The target is a DUF7736 domain-containing protein from Enterococcus, and the sequence used may be just one domain of it.

Target sequence: MTDQEKVIFSAYTSIYISSNISAMHEYIESKIKRTLFSHELIDPEVQKEIREKVSSDYNKIDVTERKKVERALYE

The binder was a nanobody (VHH), starting from this sequence: QVQLQESGGGLVQAGGSLRLSCAASGSSSIFYEMGWYRQAPGKQRELVAHSNIRGRTAYADSVKGRFTISRDNAKNTVYLQMNSLKPEDTAVYYCNAVRMRGLLSMVDYWGQGTQVTVSS

Predicted complex (target, then binder):
Amino acid sequence: MTDQEKVIFSAYTSIYISSNISAMHEYIESKIKRTLFSHELIDPEVQKEIREKVSSDYNKIDVTERKKVERALYE
Amino acid sequence: QVQLQESGGGLVQAGGSLRLSCAASGSSSIFYEMGWYRQAPGKQRELVAHSNIRGRTAYADSVKGRFTISRDNAKNTVYLQMNSLKPEDTAVYYCNAVRMRGLLSMVDYWGQGTQVTVSS
Repeated sequence: MTDQEKVIFSAYTSIYISSNISAMHEYIESKIKRTLFSHELIDPEVQKEIREKVSSDYNKIDVTERKKVERALYE
Repeated sequence: QVQLQESGGGLVQAGGSLRLSCAASGSSSIFYEMGWYRQAPGKQRELVAHSNIRGRTAYADSVKGRFTISRDNAKNTVYLQMNSLKPEDTAVYYCNAVRMRGLLSMVDYWGQGTQVTVSS
């Protein structure tokens, strides 16, 4: 998984695997087109909006790689 | 252990200015967010200003145009420039820093506070 794919995965899943929090924040703001602060990132309605706006990019990540990370989380 | 130390508070006449500083120690990482809150006697603590990891800012309506927040990430320090002070700005001012942890959980750190008193 590339660094950018880690950013996309982190934004979609709310599971931080990116080493660059600033890049992840920038990506999220670019997708929702507004400034975010910490209290908004924990808001379920904002999290749903982020998933919706990121889903196209998330679905382009190799399915095998996505499943591998998801299964590691449940083991 | 993360510690936040405020400085720059004091007594000032209405129309005056103060600059608050808050230095963070015990962490080499940049905080996700840093900001200033205030609490006047008998009132709830309220947001004054905060700055996110991208340097974007937001302010309480009561201080817009008079107060400016800034960050120096190299020093893990946040500042609040307070101009055109009014008696209603009298409060204890608290520094806040936010760290992101895995699963988008947040940890808040708070300073001990610095008194700002604005006399008429």

The site on the target comprised helical surfaces, including Met24, His25, Glu29 and Ser38 to Ile42, along with the loop residues Ser14, Tyr16, Thr35, Leu36 and Phe37. Numbering runs sequentially along each chain, with no antibody scheme applied. All structures and binding changes came from a computer model's assessment of each variant's interface, and none was measured.

## Variant 1: T57I/L103F/M106K

In the starting binder, Thr57 in CDR2 grazed the target's Phe37. In CDR3, Leu103 lay against target Ile15, and Met106 against Ser38 and Leu41. The three swaps together gave a predicted gain, and this variant became the current lead.

Phe103 reached target Ser10, Ala11, Ser14, Met24 and Ile28, Lys106 met Ser38 and Ile42, and Ile57 stayed peripheral. The binder's Tyr32 also moved its hydrogen bond from target His25 to the Leu36 backbone. An aromatic ring filling a partly hydrophobic patch may explain the gain, although no swap was isolated.

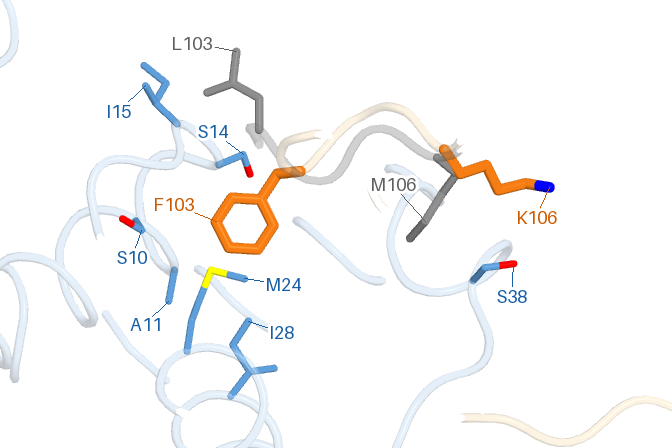
L103F and M106K near target Ala11, Ile15, Met24, Ile28 and Ser38, with the old binder laid onto the new pose, old side chains in gray, new ones in orange and target residues in blue. Throughout, dashed lines are the polar contacts of just the one model drawn; the text counts only contacts that most of the models share.

## Variant 2: N52T

Asn52 in CDR2 hydrogen-bonded to target Thr35 and the Leu36 backbone while resting on Phe37. With threonine there, the binder was predicted to bind much worse. No reliable pose emerged, but the shorter, branched side chain probably could not reproduce those bonds.

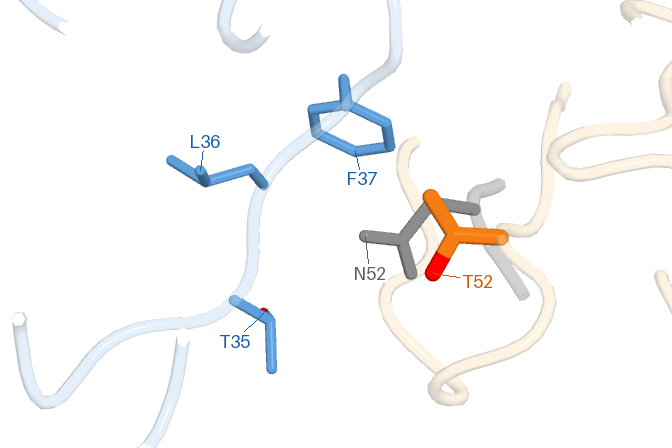
N52T beside target Thr35, Leu36 and Phe37.

## Variant 3: S105D

Ser105 in CDR3 only brushed the target's Ile42. The predicted effect of aspartate was positive, and the swap joined the current lead.

Asp105 made no consistent contact with the target. Meanwhile, binder Met100, Leu104 and Lys106 lost touch with target Ser38, Ser14 and Ile42, respectively. The contacts do not explain this gain.

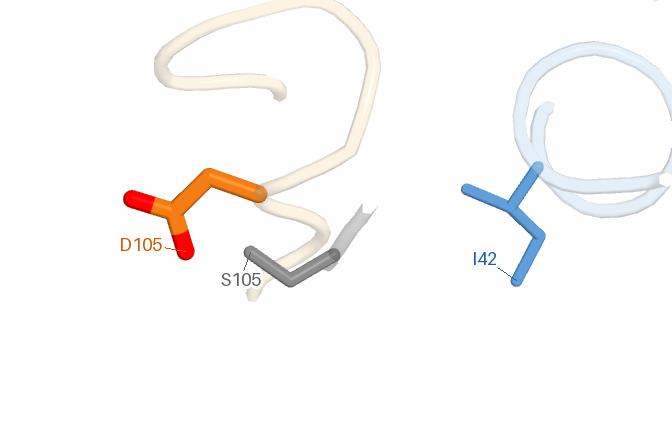
S105D beside target Ile42.

## Variant 4: R56N

Arg56 in CDR2 formed a salt bridge with target Glu40, hydrogen-bonded to the Thr35 backbone and lay along Thr35 and Phe37. Swapping it for asparagine brought a large predicted loss.

Asn56 kept only the packing against Thr35, and the binder's Tyr32 switched its hydrogen bond from target Leu36 back to His25. Asparagine likely lacked both the reach and the charge to tie this loop to Glu40.

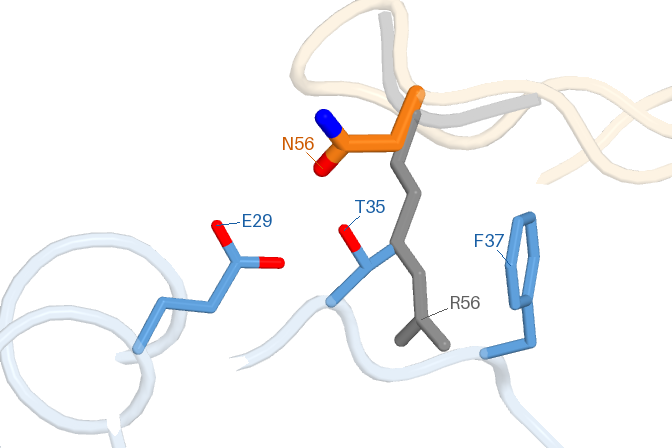
R56N near target Glu29, Thr35 and Phe37, with the old binder laid onto the new pose.

## Variant 5: E33R

Glu33 in CDR1 sat against target Phe37 and hydrogen-bonded to both the backbone and side chain of Ser38. Reversing its charge had a strongly negative predicted effect, and the binder could not be placed with confidence. A carboxylate can accept bonds from a backbone amide and a hydroxyl at once, a role that arginine, a bulkier donor, presumably could not fill.

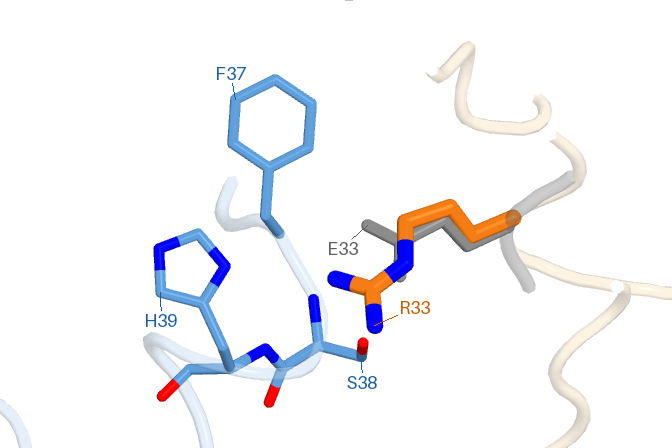
E33R laid onto the earlier pose, near target Phe37, Ser38 and His39.

## Variant 6: Y32T

Tyr32 in CDR1 touched target His25, Leu36, Phe37, Ser38 and Leu41, and hydrogen-bonded to the Leu36 backbone. The threonine variant was predicted to bind far worse and had no dependable pose. Although threonine carries a hydroxyl, it was probably too short to reach that backbone or cover the surface beneath the ring.

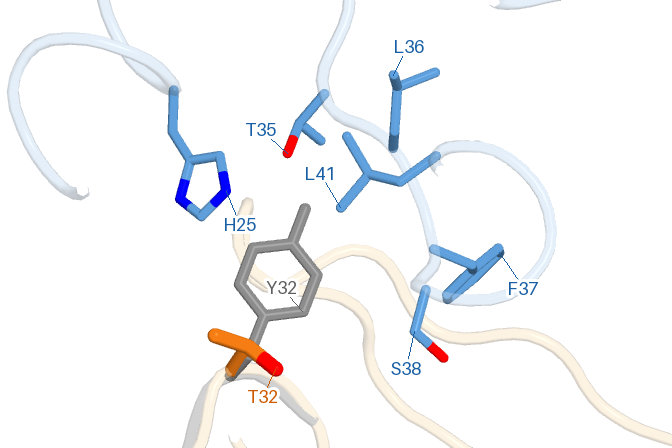
Y32T laid onto the earlier pose, among target His25, Leu36, Phe37, Ser38 and Leu41.

## Variant 7: F103Y

In the current lead, Phe103 of CDR3 nestled against target Ala11, Met24 and Ile28. Adding a hydroxyl to its ring produced a predicted gain, and the swap was carried forward.

Tyr103 kept those contacts, added target Ser10, Ser14, Tyr16 and Gln47, and hydrogen-bonded to Gln47. Tyrosine seems to have suited the mixed character of this patch, offering a ring to the nonpolar residues and a polar tip to the glutamine.

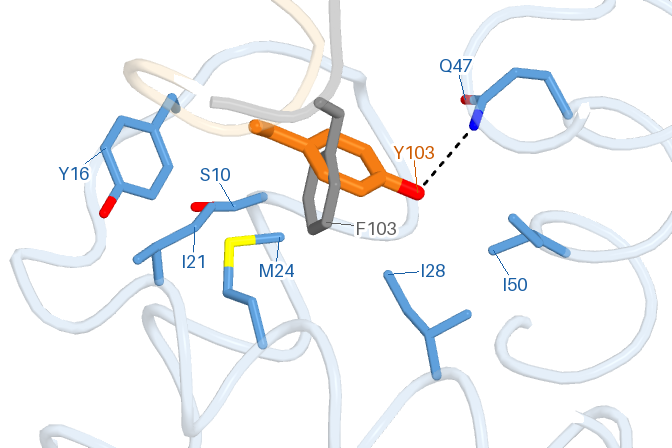
F103Y among target Ser10, Tyr16, Met24, Ile28 and Gln47.

## Variant 8: R56D

This swap put aspartate in place of the binder's Arg56, which spanned target Thr35, Phe37 and Glu40. The predicted loss was large.

Asp56 touched only Thr35, and the binder's Tyr32 again traded its bond to target Leu36 for one to His25. Repulsion from Glu40 may have contributed, but neutral asparagine had also fared badly, so the missing arginine is the simpler explanation.

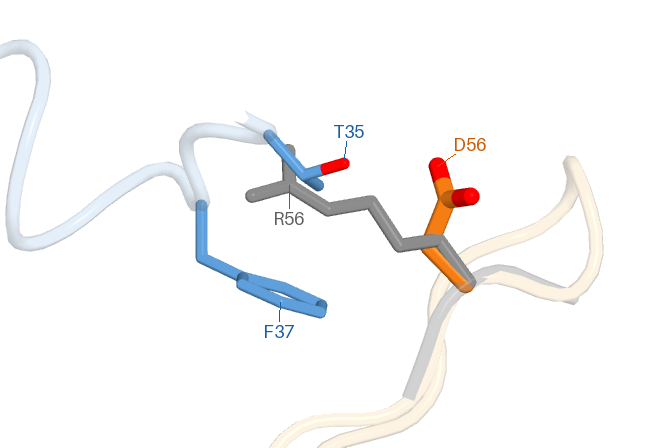
R56D near target Thr35 and Phe37, with the old binder laid onto the new pose.

## Variant 9: E33T/V98H/G102W

The binder's Glu33 was hydrogen-bonded to target Ser38. In CDR3, Val98 skimmed that same serine, and Gly102 lay at the edge of target Tyr16 and Ile21. The combination was predicted to bind much worse, leaving no trustworthy pose. Losing the glutamate's bonds could have been enough, though crowding by histidine or tryptophan cannot be excluded.

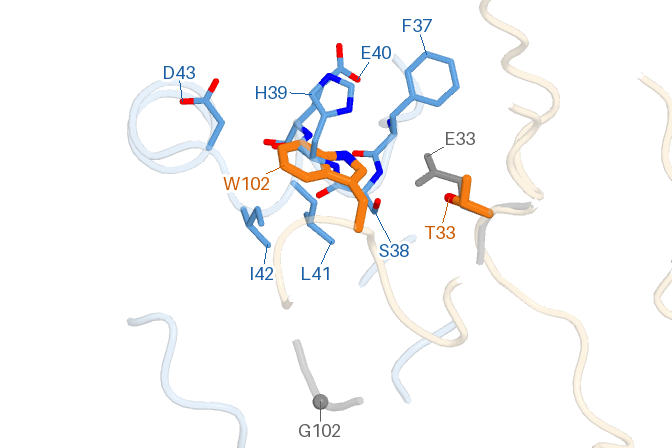
G102W and E33T laid onto the earlier pose, along target Phe37 to Asp43.

## Variant 10: N52D

The binder's Asn52, bonded to target Thr35 and the Leu36 backbone, was exchanged for the similarly shaped aspartate. A large predicted loss followed, with no convincing placement of the binder.

Aspartate adds a negative charge and lacks the amide that can donate a bond to a backbone carbonyl. Taken with N52T, this suggests that the position needed both asparagine's shape and its donor group.

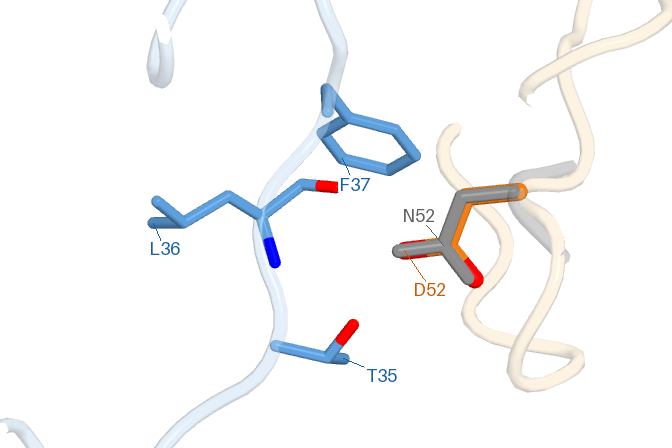
N52D laid onto the earlier pose, beside target Thr35, Leu36 and Phe37.

## Variant 11: Y32F

This swap removed only the hydroxyl of the binder's Tyr32, which bonded to the target's Leu36 backbone and packed among His25, Leu36, Phe37 and Ser38. The predicted effect was sharply negative.

Phe32 still touched His25, Phe37 and Ser38 but lost Leu36 entirely, while the binder's Tyr103 picked up target Leu41. Since most ring contacts survived, the backbone hydrogen bond was probably a key part of tyrosine's contribution.

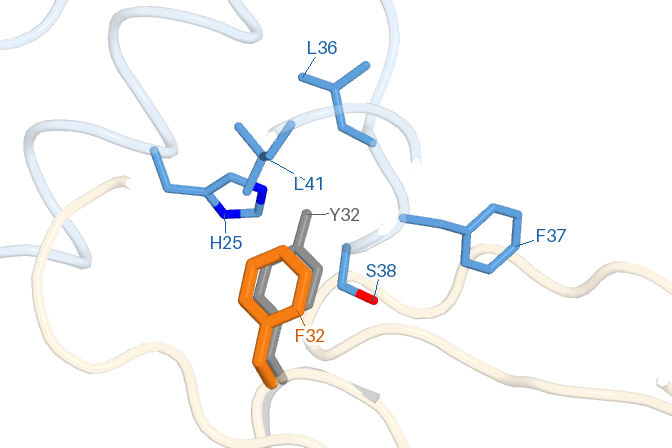
Y32F among target His25, Leu36, Phe37, Ser38 and Leu41.

## Variant 12: H50I/G102H/K106T

His50 in CDR2 rested on target Phe37. In CDR3, Gly102 grazed target Tyr16 and Ile21, and Lys106 leaned on Ser38. Together the swaps caused a large predicted loss.

The binder's Ile50 still met Phe37 and its His102 reached Ile21, but Thr106 had no steady partner. Binder Arg56 lost its packing on target Thr35 and came near the like-charged Arg34, while binder Tyr32 and Tyr103 also shed some packing. These disturbances may explain the loss, which cannot be assigned to one swap.

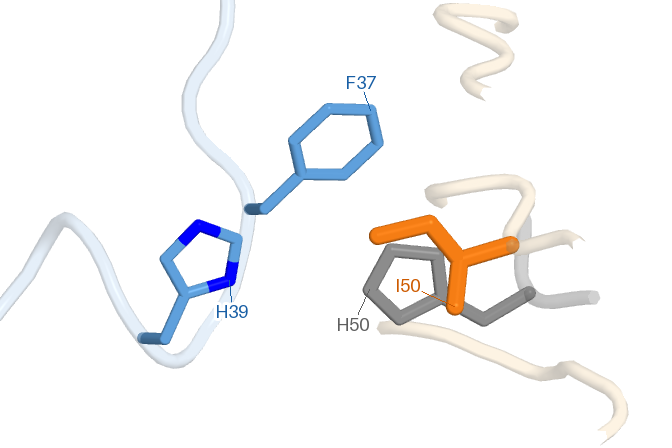
H50I beside target Phe37 and His39.

## Variant 13: R56N

Asparagine replaced the binder's Arg56 again, now with Tyr103 in the current lead. The arginine had still engaged target Thr35, Phe37 and Glu40. This variant was predicted to bind far worse, and this time its pose was unresolved. The added contacts in CDR3 apparently could not make up for the arginine.

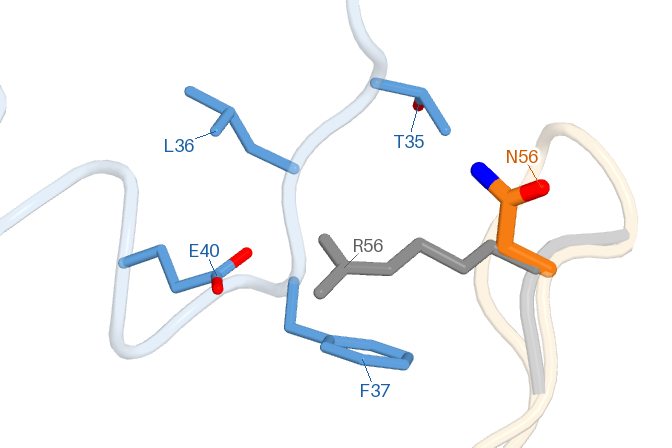
R56N laid onto the earlier pose, near target Thr35, Leu36, Phe37 and Glu40.

## Variant 14: L104S

Leu104 in CDR3 lay against target Leu41, Ile42 and Gln47. Serine in its place gave a predicted loss, though not a severe one.

Ser104 made only glancing contact with target Ser14, Ile42 and Gln47. Its neighbour Tyr103 left target Tyr16 and exchanged its bond to Gln47 for bonds to Ser14 and the Ala11 backbone. Leucine likely both covered a hydrophobic surface and helped orient the tyrosine.

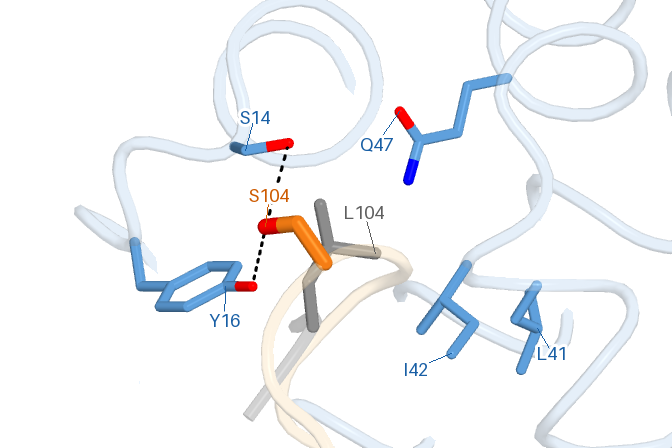
L104S near target Ser14, Tyr16, Leu41, Ile42 and Gln47.

## Variant 15: E33K/I57M/G102F

Of these binder residues, Glu33 held target Ser38 through hydrogen bonds, whereas Ile57 merely brushed Phe37 and Gly102 skirted Tyr16 and Ile21. The predicted effect was strongly negative, and no reliable complex was obtained. As with E33R, a positive side chain had displaced a hydrogen-bond acceptor, a plausible cause that cannot be separated from the other swaps.

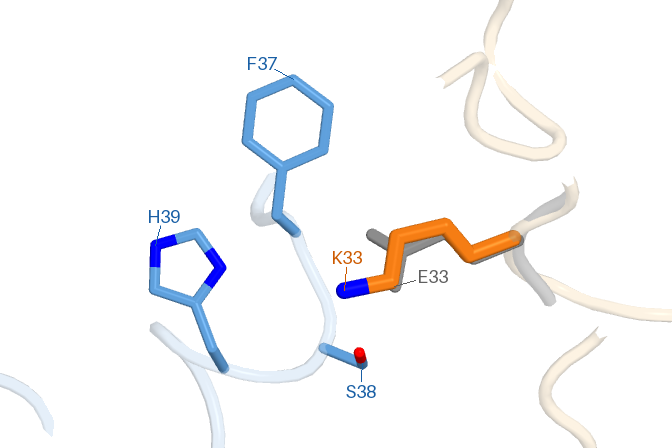
E33K laid onto the earlier pose, near target Phe37, Ser38 and His39.

## Variant 16: M100Q

Met100 in CDR3 was tucked against target His25 and Leu41. With glutamine, the binder was predicted to bind much worse, and its position became uncertain. The two side chains are similar in length, so the likely problem was a polar amide where nonpolar packing had been.

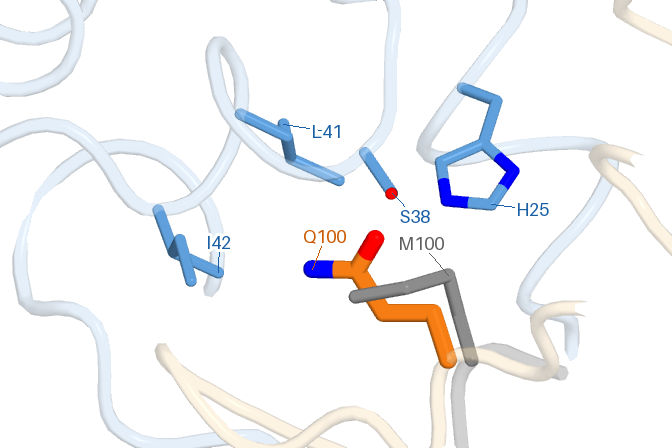
M100Q laid onto the earlier pose, among target His25, Ser38, Leu41 and Ile42.

## Variant 17: R54S/R56Y/Y103N

The binder's Arg54 and Arg56 formed salt bridges with target Glu29 and Glu40, respectively, while its Tyr103 filled the patch around Met24, Ile28 and Gln47. Replacing all three led to a large predicted loss.

The binder adopted a different pose. Ser54 bonded to target His25 and touched Ser38, Tyr56 grazed Ser38, and Asn103 bonded to target Arg51. Removing both salt bridges and the ring at 103 probably undermined the earlier arrangement, though each swap's share is unknown.

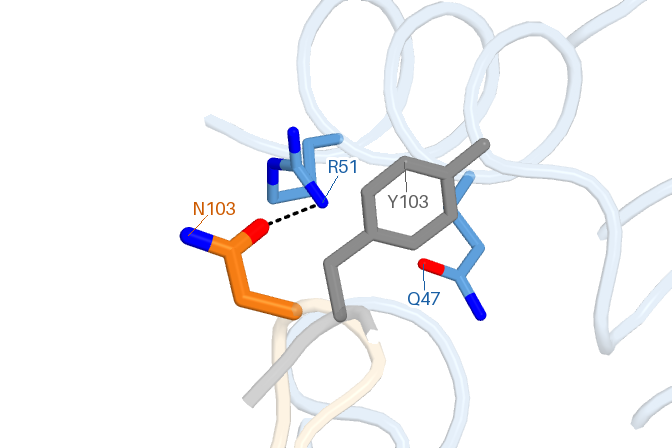
Y103N near target Gln47 and Arg51, with the old binder laid onto the new pose.

## The final design and what the target wants

The best design was variant 7, carrying T57I/L103Y/S105D/M106K relative to the start. It was predicted to bind far better than the starting nanobody, with moderate confidence in the modelled interface.

Final sequence: QVQLQESGGGLVQAGGSLRLSCAASGSSSIFYEMGWYRQAPGKQRELVAHSNIRGRIAYADSVKGRFTISRDNAKNTVYLQMNSLKPEDTAVYYCNAVRMRGYLDKVDYWGQGTQVTVSS

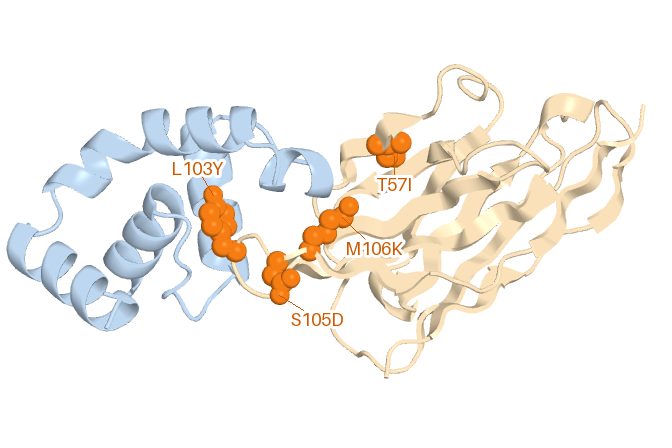
The whole final complex, with the target in pale blue, the binder in pale orange and side chains that differ from the start as orange spheres.

The predictions favor a binder that makes precise hydrogen bonds to the target's Thr35 to Ser38 stretch, especially its backbone, while surrounding Phe37. On the binder, that means a ring with a hydroxyl at Tyr32, a carboxylate at Glu33, an amide at Asn52 and a long, positive side chain at Arg56 to reach target Glu40. Binder His50 on target Phe37 and binder Arg54 opposite Glu29 also look worth keeping, although neither was changed alone.

In CDR3, the predictions favor tyrosine at 103, lying on target Met24 and Ile28 and bonding to Gln47, with nonpolar Met100 and Leu104 covering target Leu41. Binder Asp105 helped for no evident reason, and Ile57 and Lys106 were gained only as part of a group. The swaps to avoid are those that shorten Arg56, put a positive charge at 33, make 100 or 104 polar, or remove a hydrogen-bond donor at 32 or 52, even when they look as conservative as Y32F or N52D.